The target is bacterial 3-hydroxyacyl-[acyl-carrier-protein] dehydratase FabZ.

Target sequence: MATPLMTFEEVRGLLKQRFPMLMVDTVLELVPGQRILAVKNVTGSEIQFLGHFPERAVMPGTLIVEAFGQAASILFSRTRDLPMRPGEFLMLGVIHDMRFLVPVVPGDRLDIEVKILKLAGDVALVDGTVTVDETIVARGRLGFARAELDAKPTEPARNA

Starting binder: SFFFLYVELNKKGDPDDEGLSEDDRIIKATAKVAAFVEELGRMPTEEELLEKFPNQLKPADFF

Predicted complex (target, then binder):
């Protein structure tokens, strides 16, 4: 087995997500300020397949987008123009032309590539592509932003 | 630690976005969403985003 650029323990150390939302397993390539190539191995034991779908396991598109976000977070942590300050989080704000071209199923290895197209202040525009065995299974353009939820006095629950 | 929002760029555009590339419209809309999140102090719903930015955003469809 080839040694990855970042092991799972290193990835887990950078990301705040935990089971069952932690998607990225390893990083194969990373060029600061430019691109990342990350890996997710999709298995039959993942909790989303309990409900999606009991008769046929298919990776939800929303979790593929989550994987893009996790790969982007790792890339941004290594990009000097996007350091996270205490209390900040990375927000996925706008999706454009997101396509899910081939169903992703247990047994698939996702090669997740995120490329920075433009950095503007607290915003990064990226291009995301997922491949399985050299076939593009998903792609889109994504806008990410740093945001801070400063402590506010307690607000009423949103039920009305 | 990031929030997933399924909102799509509205290609019809905001008059204030005249002359911007599609990429720059994504950047500007993303910045506006981030500023709104900080103003609210919480994540907005999809409905709140679409009501706040009707010229910049539309619902994301099944792709």
């Amino acid at each position: 087995m080839a040694t990855p650029l970042m092991t799972f323990e290193e990835v887990r150390g950078l990301l705040k997500q935990r089971f069952p939302m932690l998607m990225v397993d390893t990083v194969l390539e990373l060029v600061p300020g430019q691109r990342i190539l990350a890996v997710k191995n999709v298995t039959g034991s993942e909790i989303q397949f309990l409900g999606h779908f009991p008769e046929r396991a298919v990776m939800p598109g929303t979790l593929i987008v989550e994987a893009f976000g996790q790969a982007a977070s790792i890339l941004f942590s290594r990009t000097r123009d996007l350091p996270m300050r205490p209390g900040e989080f990375l927000m996925l704000g706008v999706i454009h032309d997101m396509r899910f071209l081939v169903p992703v199923v247990p047994g698939d290895r996702l090669d997740i590539e995120v490329k920075i197209l433009k950095l503007a202040g607290d915003v990064a525009l990226v291009d995301g592509t997922v491949t399985v065995d050299e076939t593009i299974v998903a792609r889109g353009r994504l806008g990410f932003a740093r945001a801070e939820l400063d402590a506010k006095p307690t607000e009423p629950a949103r039920n009305a | 630690s990031f929030f997933f929002l399924y909102v799509e760029l509205n290609k019809k555009g905001d008059p204030d976005d005249e002359g911007l590339s599609e990429d720059d419209r994504i950047i500007k809309a993303t910045a506006k969403v981030a500023a709104f999140v900080e103003e609210l102090g919480r994540m907005p719903t999809e409905e709140e985003l679409l009501e706040k930015f009707p010229n910049q955003l539309k619902p994301a469809d099944f792709f």

All structures and outcomes here are a model's predictions, plausible but untested by experiment.

Problem: Binder F3 lies against target F89 and makes a backbone hydrogen bond to L92, while binder L5 only grazes that strand. What does F3Y+L5F do?

Solution: Computed binding goes up, making this design the template, the base for further edits. Y3 hydrogen-bonds to target M91 and G93, and F5 to G93, all backbone to backbone. The benefit may come from altered strand pairing.

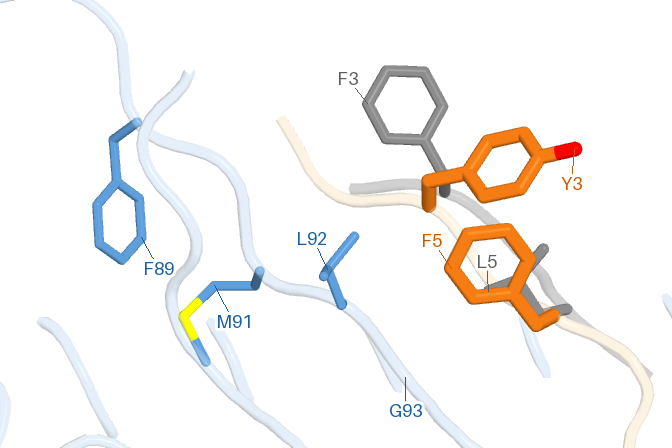
F3Y+L5F beside target F89 and M91 to G93, with old side chains gray, new ones orange and target residues blue. Only one of the repeated predictions is pictured each time, with dashes for its possible hydrogen bonds; the text goes by what most predictions agree on, which may be fewer bonds.

Problem: Binder E8 skims target I95 to D97; binder E38 touches target A147 and hydrogen-bonds to the E148 backbone. How does E8D+E38L fare?

Solution: It is predicted to bind more weakly, so the template stands. D8 has no lasting contact. L38 keeps target A147, but its side chain cannot hydrogen-bond, a plausible cost.

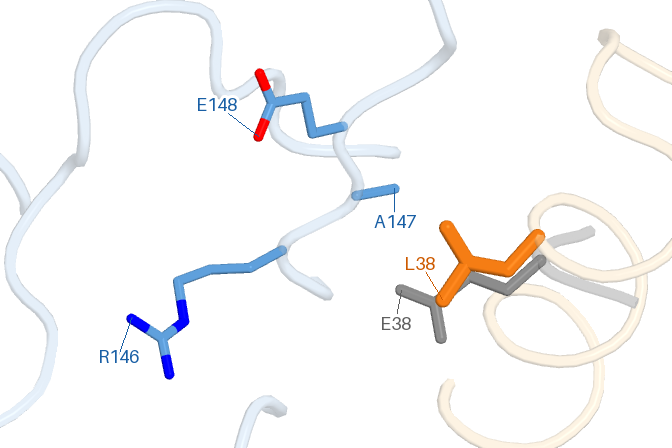
E38L near target R146, A147 and E148.

Problem: Binder Y3 pairs with target M91 and G93, binder Y6 rests on target T62 and I95, and binder V7 pairs with I95. What follows from Y3F+Y6D+V7P?

Solution: The modelled interaction gets much weaker, and the edits are dropped. The binder shifts: F3 pairs with target I95, P7 meets target H96, and D6 loses contact. Proline lacks an amide hydrogen and probably disrupts the pairing, though losing the Y6 ring may also matter.

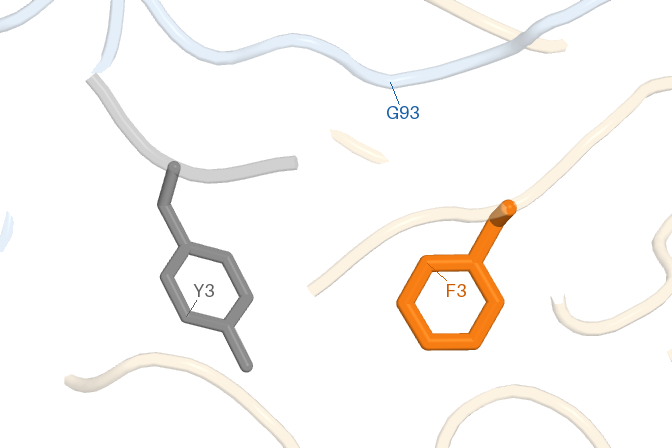
Y3F near target G93, with the old binder laid onto the new pose.

Problem: Binder F2 contacts target G69, Q70 and M91; binder E8 skims target I95 to D97; binder E18 has no stable contact. Does F2Y+E8Y+E18D help?

Solution: The step is inferior by the score and is discarded. Y2 hydrogen-bonds to target Q17 and reaches S73 and L90, Y8 leans on target I95, and D18 stays uninvolved. These contacts do not explain the decline.

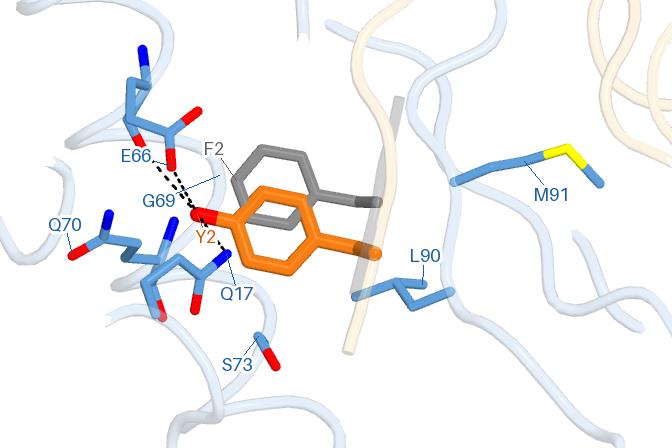
F2Y among target Q17, G69, Q70, S73 and L90.

Problem: Binder F2 again starts on target G69, Q70 and M91, with binder V7 paired to target I95 and binder V33 against target V94. What about F2Y+V7L+V33I?

Solution: This design is predicted to bind more tightly and becomes the template. Y2 hydrogen-bonds to target Q17 and E66, L7 retains its pairing, and I33 reaches target M91 and G93. Since F2Y also appeared in a losing step, the larger aliphatic side chains may contribute, but no edit is isolated.

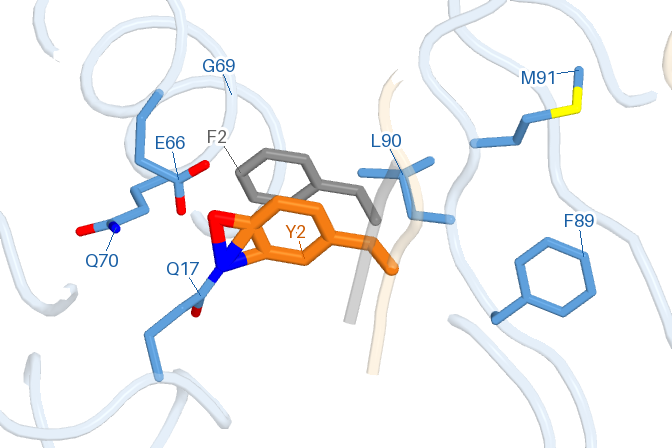
F2Y with target Q17, E66 and L90.

Problem: Binder F4 sits against target E66, G69 and L92; binder F5 touches target M91 and pairs with L92. What is the effect of F4D+F5L?

Solution: Computed binding goes down, and both phenylalanines stay. L5 preserves the old contacts, but D4 brings a negative charge near target E66. Repulsion and lost nonpolar surface are likely causes.

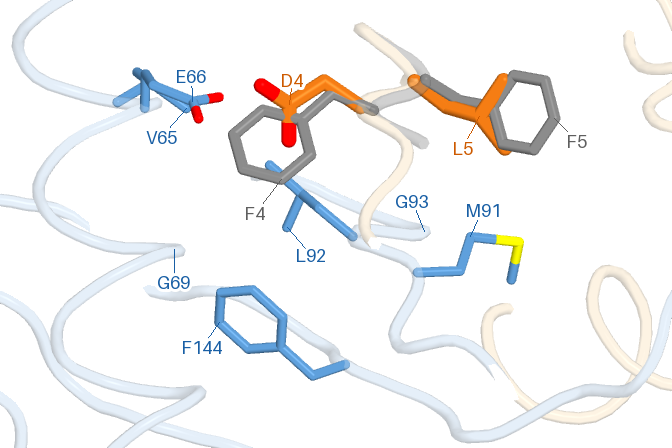
F4D+F5L near target V65, E66, M91 and L92.

Problem: Binder Y2 hydrogen-bonds to target Q17 and E66; binder Y3 touches target F89 and pairs with L90 and L92; binder Q56 lacks a lasting contact. How does Y2F+Y3F+Q56H compare?

Solution: It is predicted to be tolerated, without gain, so the template remains. F2 trades hydrogen bonds for packing against target G69, Q70 and S73, F3 keeps the same partners, and H56 stays uninvolved. Neither hydroxyl seems essential.

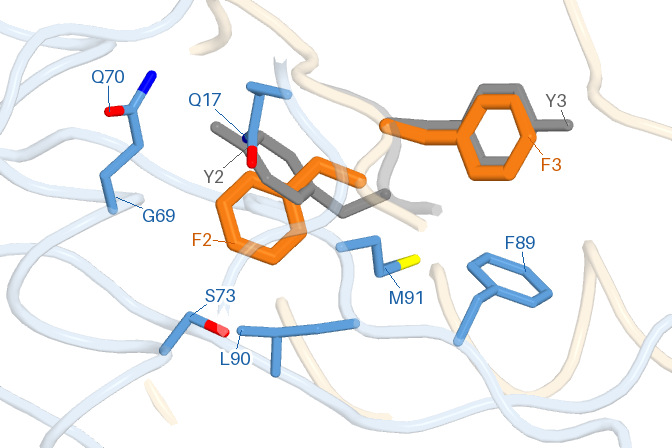
Y2F+Y3F beside target Q17, G69, S73, F89 and L90.

Problem: Binder Y2 meets target Q17, E66 and L90, and binder L7 pairs with target I95. What does Y2L+L7F do?

Solution: Computed binding is about level, and the template is kept. L2 fits against target G69 and L90, suggesting that a nonaromatic side chain can serve here. F7 retains the backbone bond, which needs no particular side-chain group.

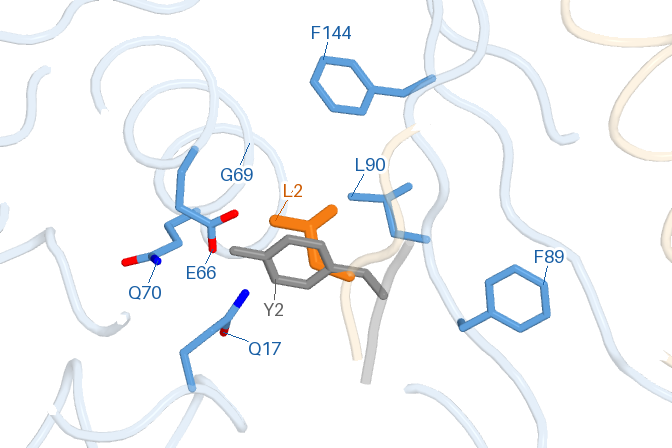
Y2L near target Q17, E66, G69 and L90.

Problem: Binder Y6 covers target V65 and I95, while T30, on the binder's first helix, faces target V123 and G143 to A145. What happens with Y6A+T30L?

Solution: The pair is predicted to be severely damaging and is rejected. A6 hardly reaches target I95; L30 gains target V94 but loses A145. Removing the ring may leave a gap, and leucine may crowd the helix, whose I26 and I27 both lose contacts.

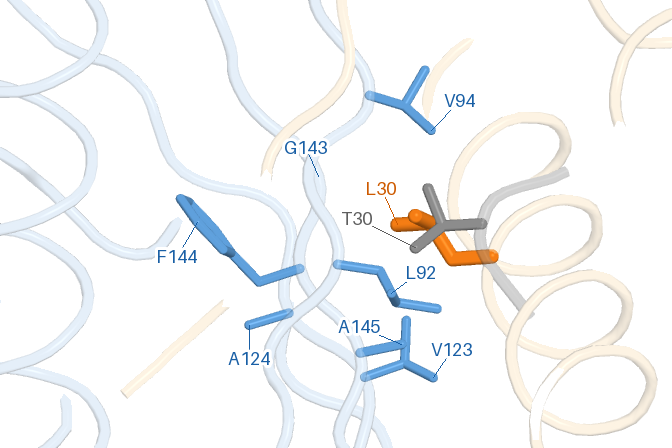
T30L against target V94, V123 and G143 to A145.

Problem: Binder T30 faces that same patch, binder E38 meets target A147 and E148, and binder M43 touches target F89. Is T30V+E38N+M43Y an improvement?

Solution: No, the modelled interaction gets weaker, leaving the template unchanged. V30 keeps threonine's partners, N38 holds the bond to target E148 but loses A147, and Y43 moves to target L149. Lost packing at binder positions 38 or 43 may be responsible.

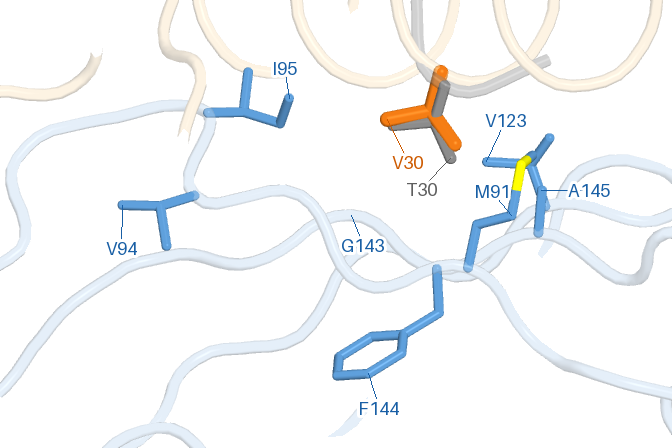
T30V against target V123 and G143 to A145.

Problem: Binder F4 lies on target E66, G69 and L92, and binder E8 only brushes target V94 and I95. How does F4M+E8D fare?

Solution: It is predicted to be advantageous and becomes the template. Flexible, nonpolar M4 settles against target V65, E66 and L92. D8 contacts target I95 and hydrogen-bonds to H96. Either edit could help, although D8 made no such bond in the earlier E8D+E38L step.

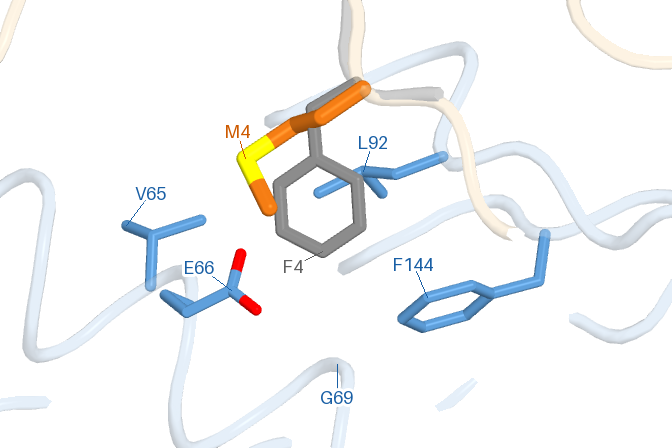
F4M among target V65, E66, G69 and L92.

Problem: Binder E46 has no stable target contact, whereas binder F62 rests on target V65, I95, M98 and F100. What comes of E46D+F62L?

Solution: The result is superior by the score, and both edits join the template. D46 remains uninvolved, while L62 exchanges target V65 for T62 and keeps the rest. Leucine may fit this largely hydrophobic patch better, though its effect is not isolated.

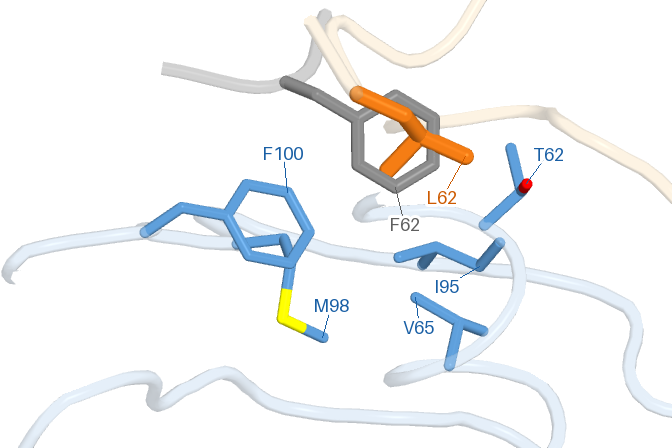
F62L beside target T62, V65, I95, M98 and F100.

Problem: Binder I27 contacts target K118, V123 and L125; binder I33 meets target M91 and G93; binder F63 grazes target T62. What does I27F+I33V+F63W do?

Solution: Computed binding goes down sharply, so nothing is kept. F27 adds target A120 and A124, but V33 and W63 make only glancing contact. The binder shifts and loses its pairing with target L90. Extra bulk at 27 or reduced bulk at 33 may unseat the helix.

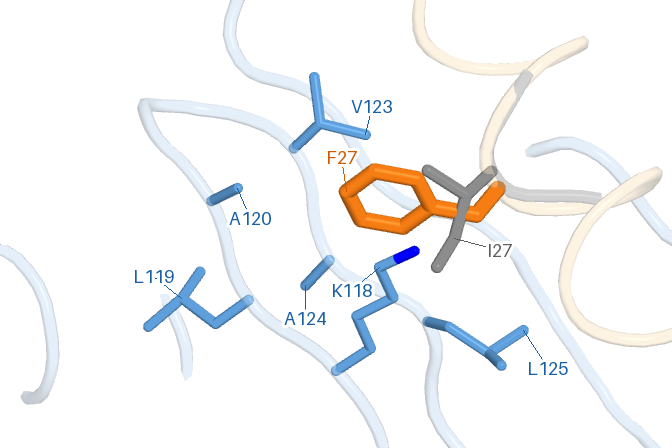
I27F near target K118, A120, V123 and L125.

Problem: Binder M4 touches target V65, E66 and L92; binder L7 pairs with target I95, which binder A60 just reaches. How does M4F+L7M+A60V compare?

Solution: It is predicted to bind more weakly, and the template holds. F4 and M7 keep the same partners, and V60 presses on target I95, so the contacts offer no clear cause. A preference for methionine at 4 would fit both this step and F4M+E8D.

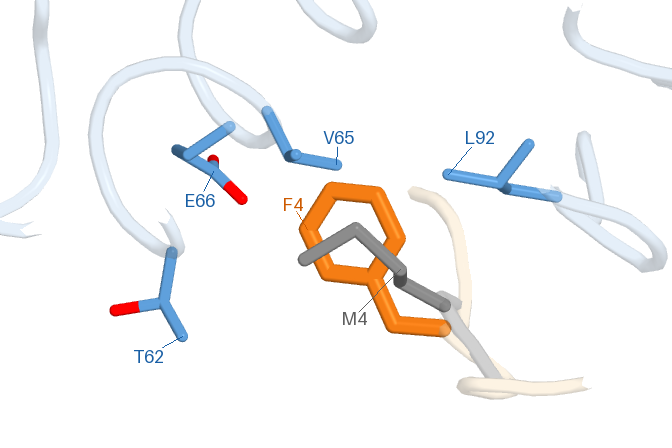
M4F with target T62, V65, E66 and L92.

Problem: Binder I27 lies on target K118, V123 and L125, binder E38 on target A147 and E148, and binder L62 on target T62, I95, M98 and F100. What follows from I27L+E38D+L62Q?

Solution: The modelled interaction gets far weaker, and the step is discarded. L27 keeps its partners, but D38 and Q62 lose theirs, and backbone bonds to target L90 and I95 disappear. Aspartate may be too short to reach, and glutamine too polar for its patch.

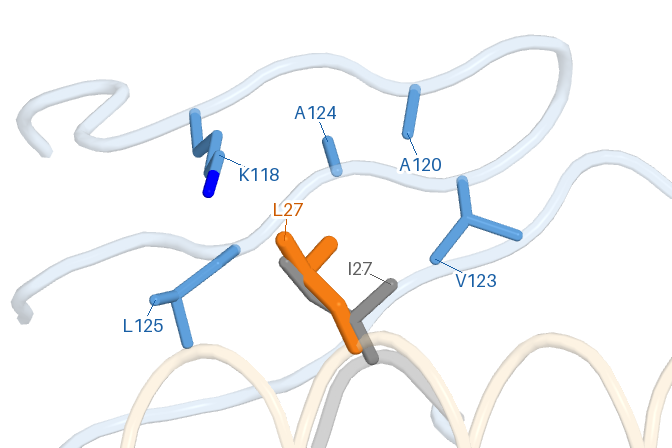
I27L beside target K118 and V123 to L125.

Problem: Binder Y3 pairs with target L90 and L92; binder D8 touches target I95 and hydrogen-bonds to H96. What is the effect of Y3E+D8H?

Solution: It is predicted to be strongly damaging and is not adopted. E3 keeps the pairing and touches target F89, while H8 bonds to the target D97 backbone instead of H96. Glutamate's lower strand propensity or the lost H96 bond may contribute, but the contacts hardly explain so large a drop.

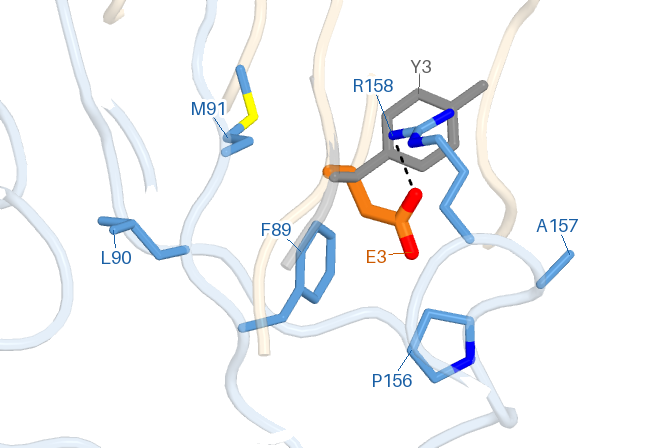
Y3E near target F89, L90 and M91.

The best design carries F2Y+F3Y+F4M+L5F+V7L+E8D+V33I+E46D+F62L. It is far superior to the start by the score, and its interface is predicted with confidence.

Final binder: SYYMFYLDLNKKGDPDDEGLSEDDRIIKATAKIAAFVEELGRMPTDEELLEKFPNQLKPADLF

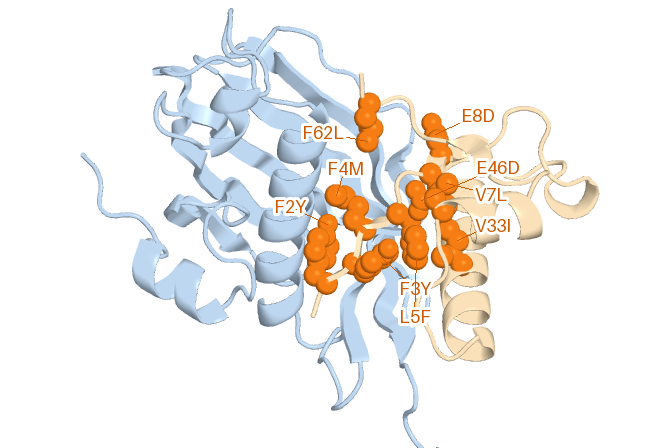
The final complex, with the target pale blue, the binder pale orange and side chains that differ from the start as orange spheres.

The predictions favor a binder whose positions 1, 3, 5 and 7 pair with the backbone of target L90, L92 and I95. Along those binder strands, they favor aromatics at 3 and 5, methionine at 4, and aspartate at 8 beside target H96. Binder position 2 accepts tyrosine, phenylalanine or leucine, and 7 accepts leucine or phenylalanine.

On the binder helix, the favored set is isoleucine at 27 against target V123 and L125, compact threonine at 30 over target G143, isoleucine at 33 on target M91, and glutamate at 38 reaching target E148. Binder Y6 and L62 cover the patch around target T62, I95 and F100.

Although the edits were only tried in combination, the predictions argue against acidic residues at binder positions 3 and 4, removing the ring at 6, proline at 7, extra bulk at 27 or 30, shorter side chains at 38, and a polar residue at 62.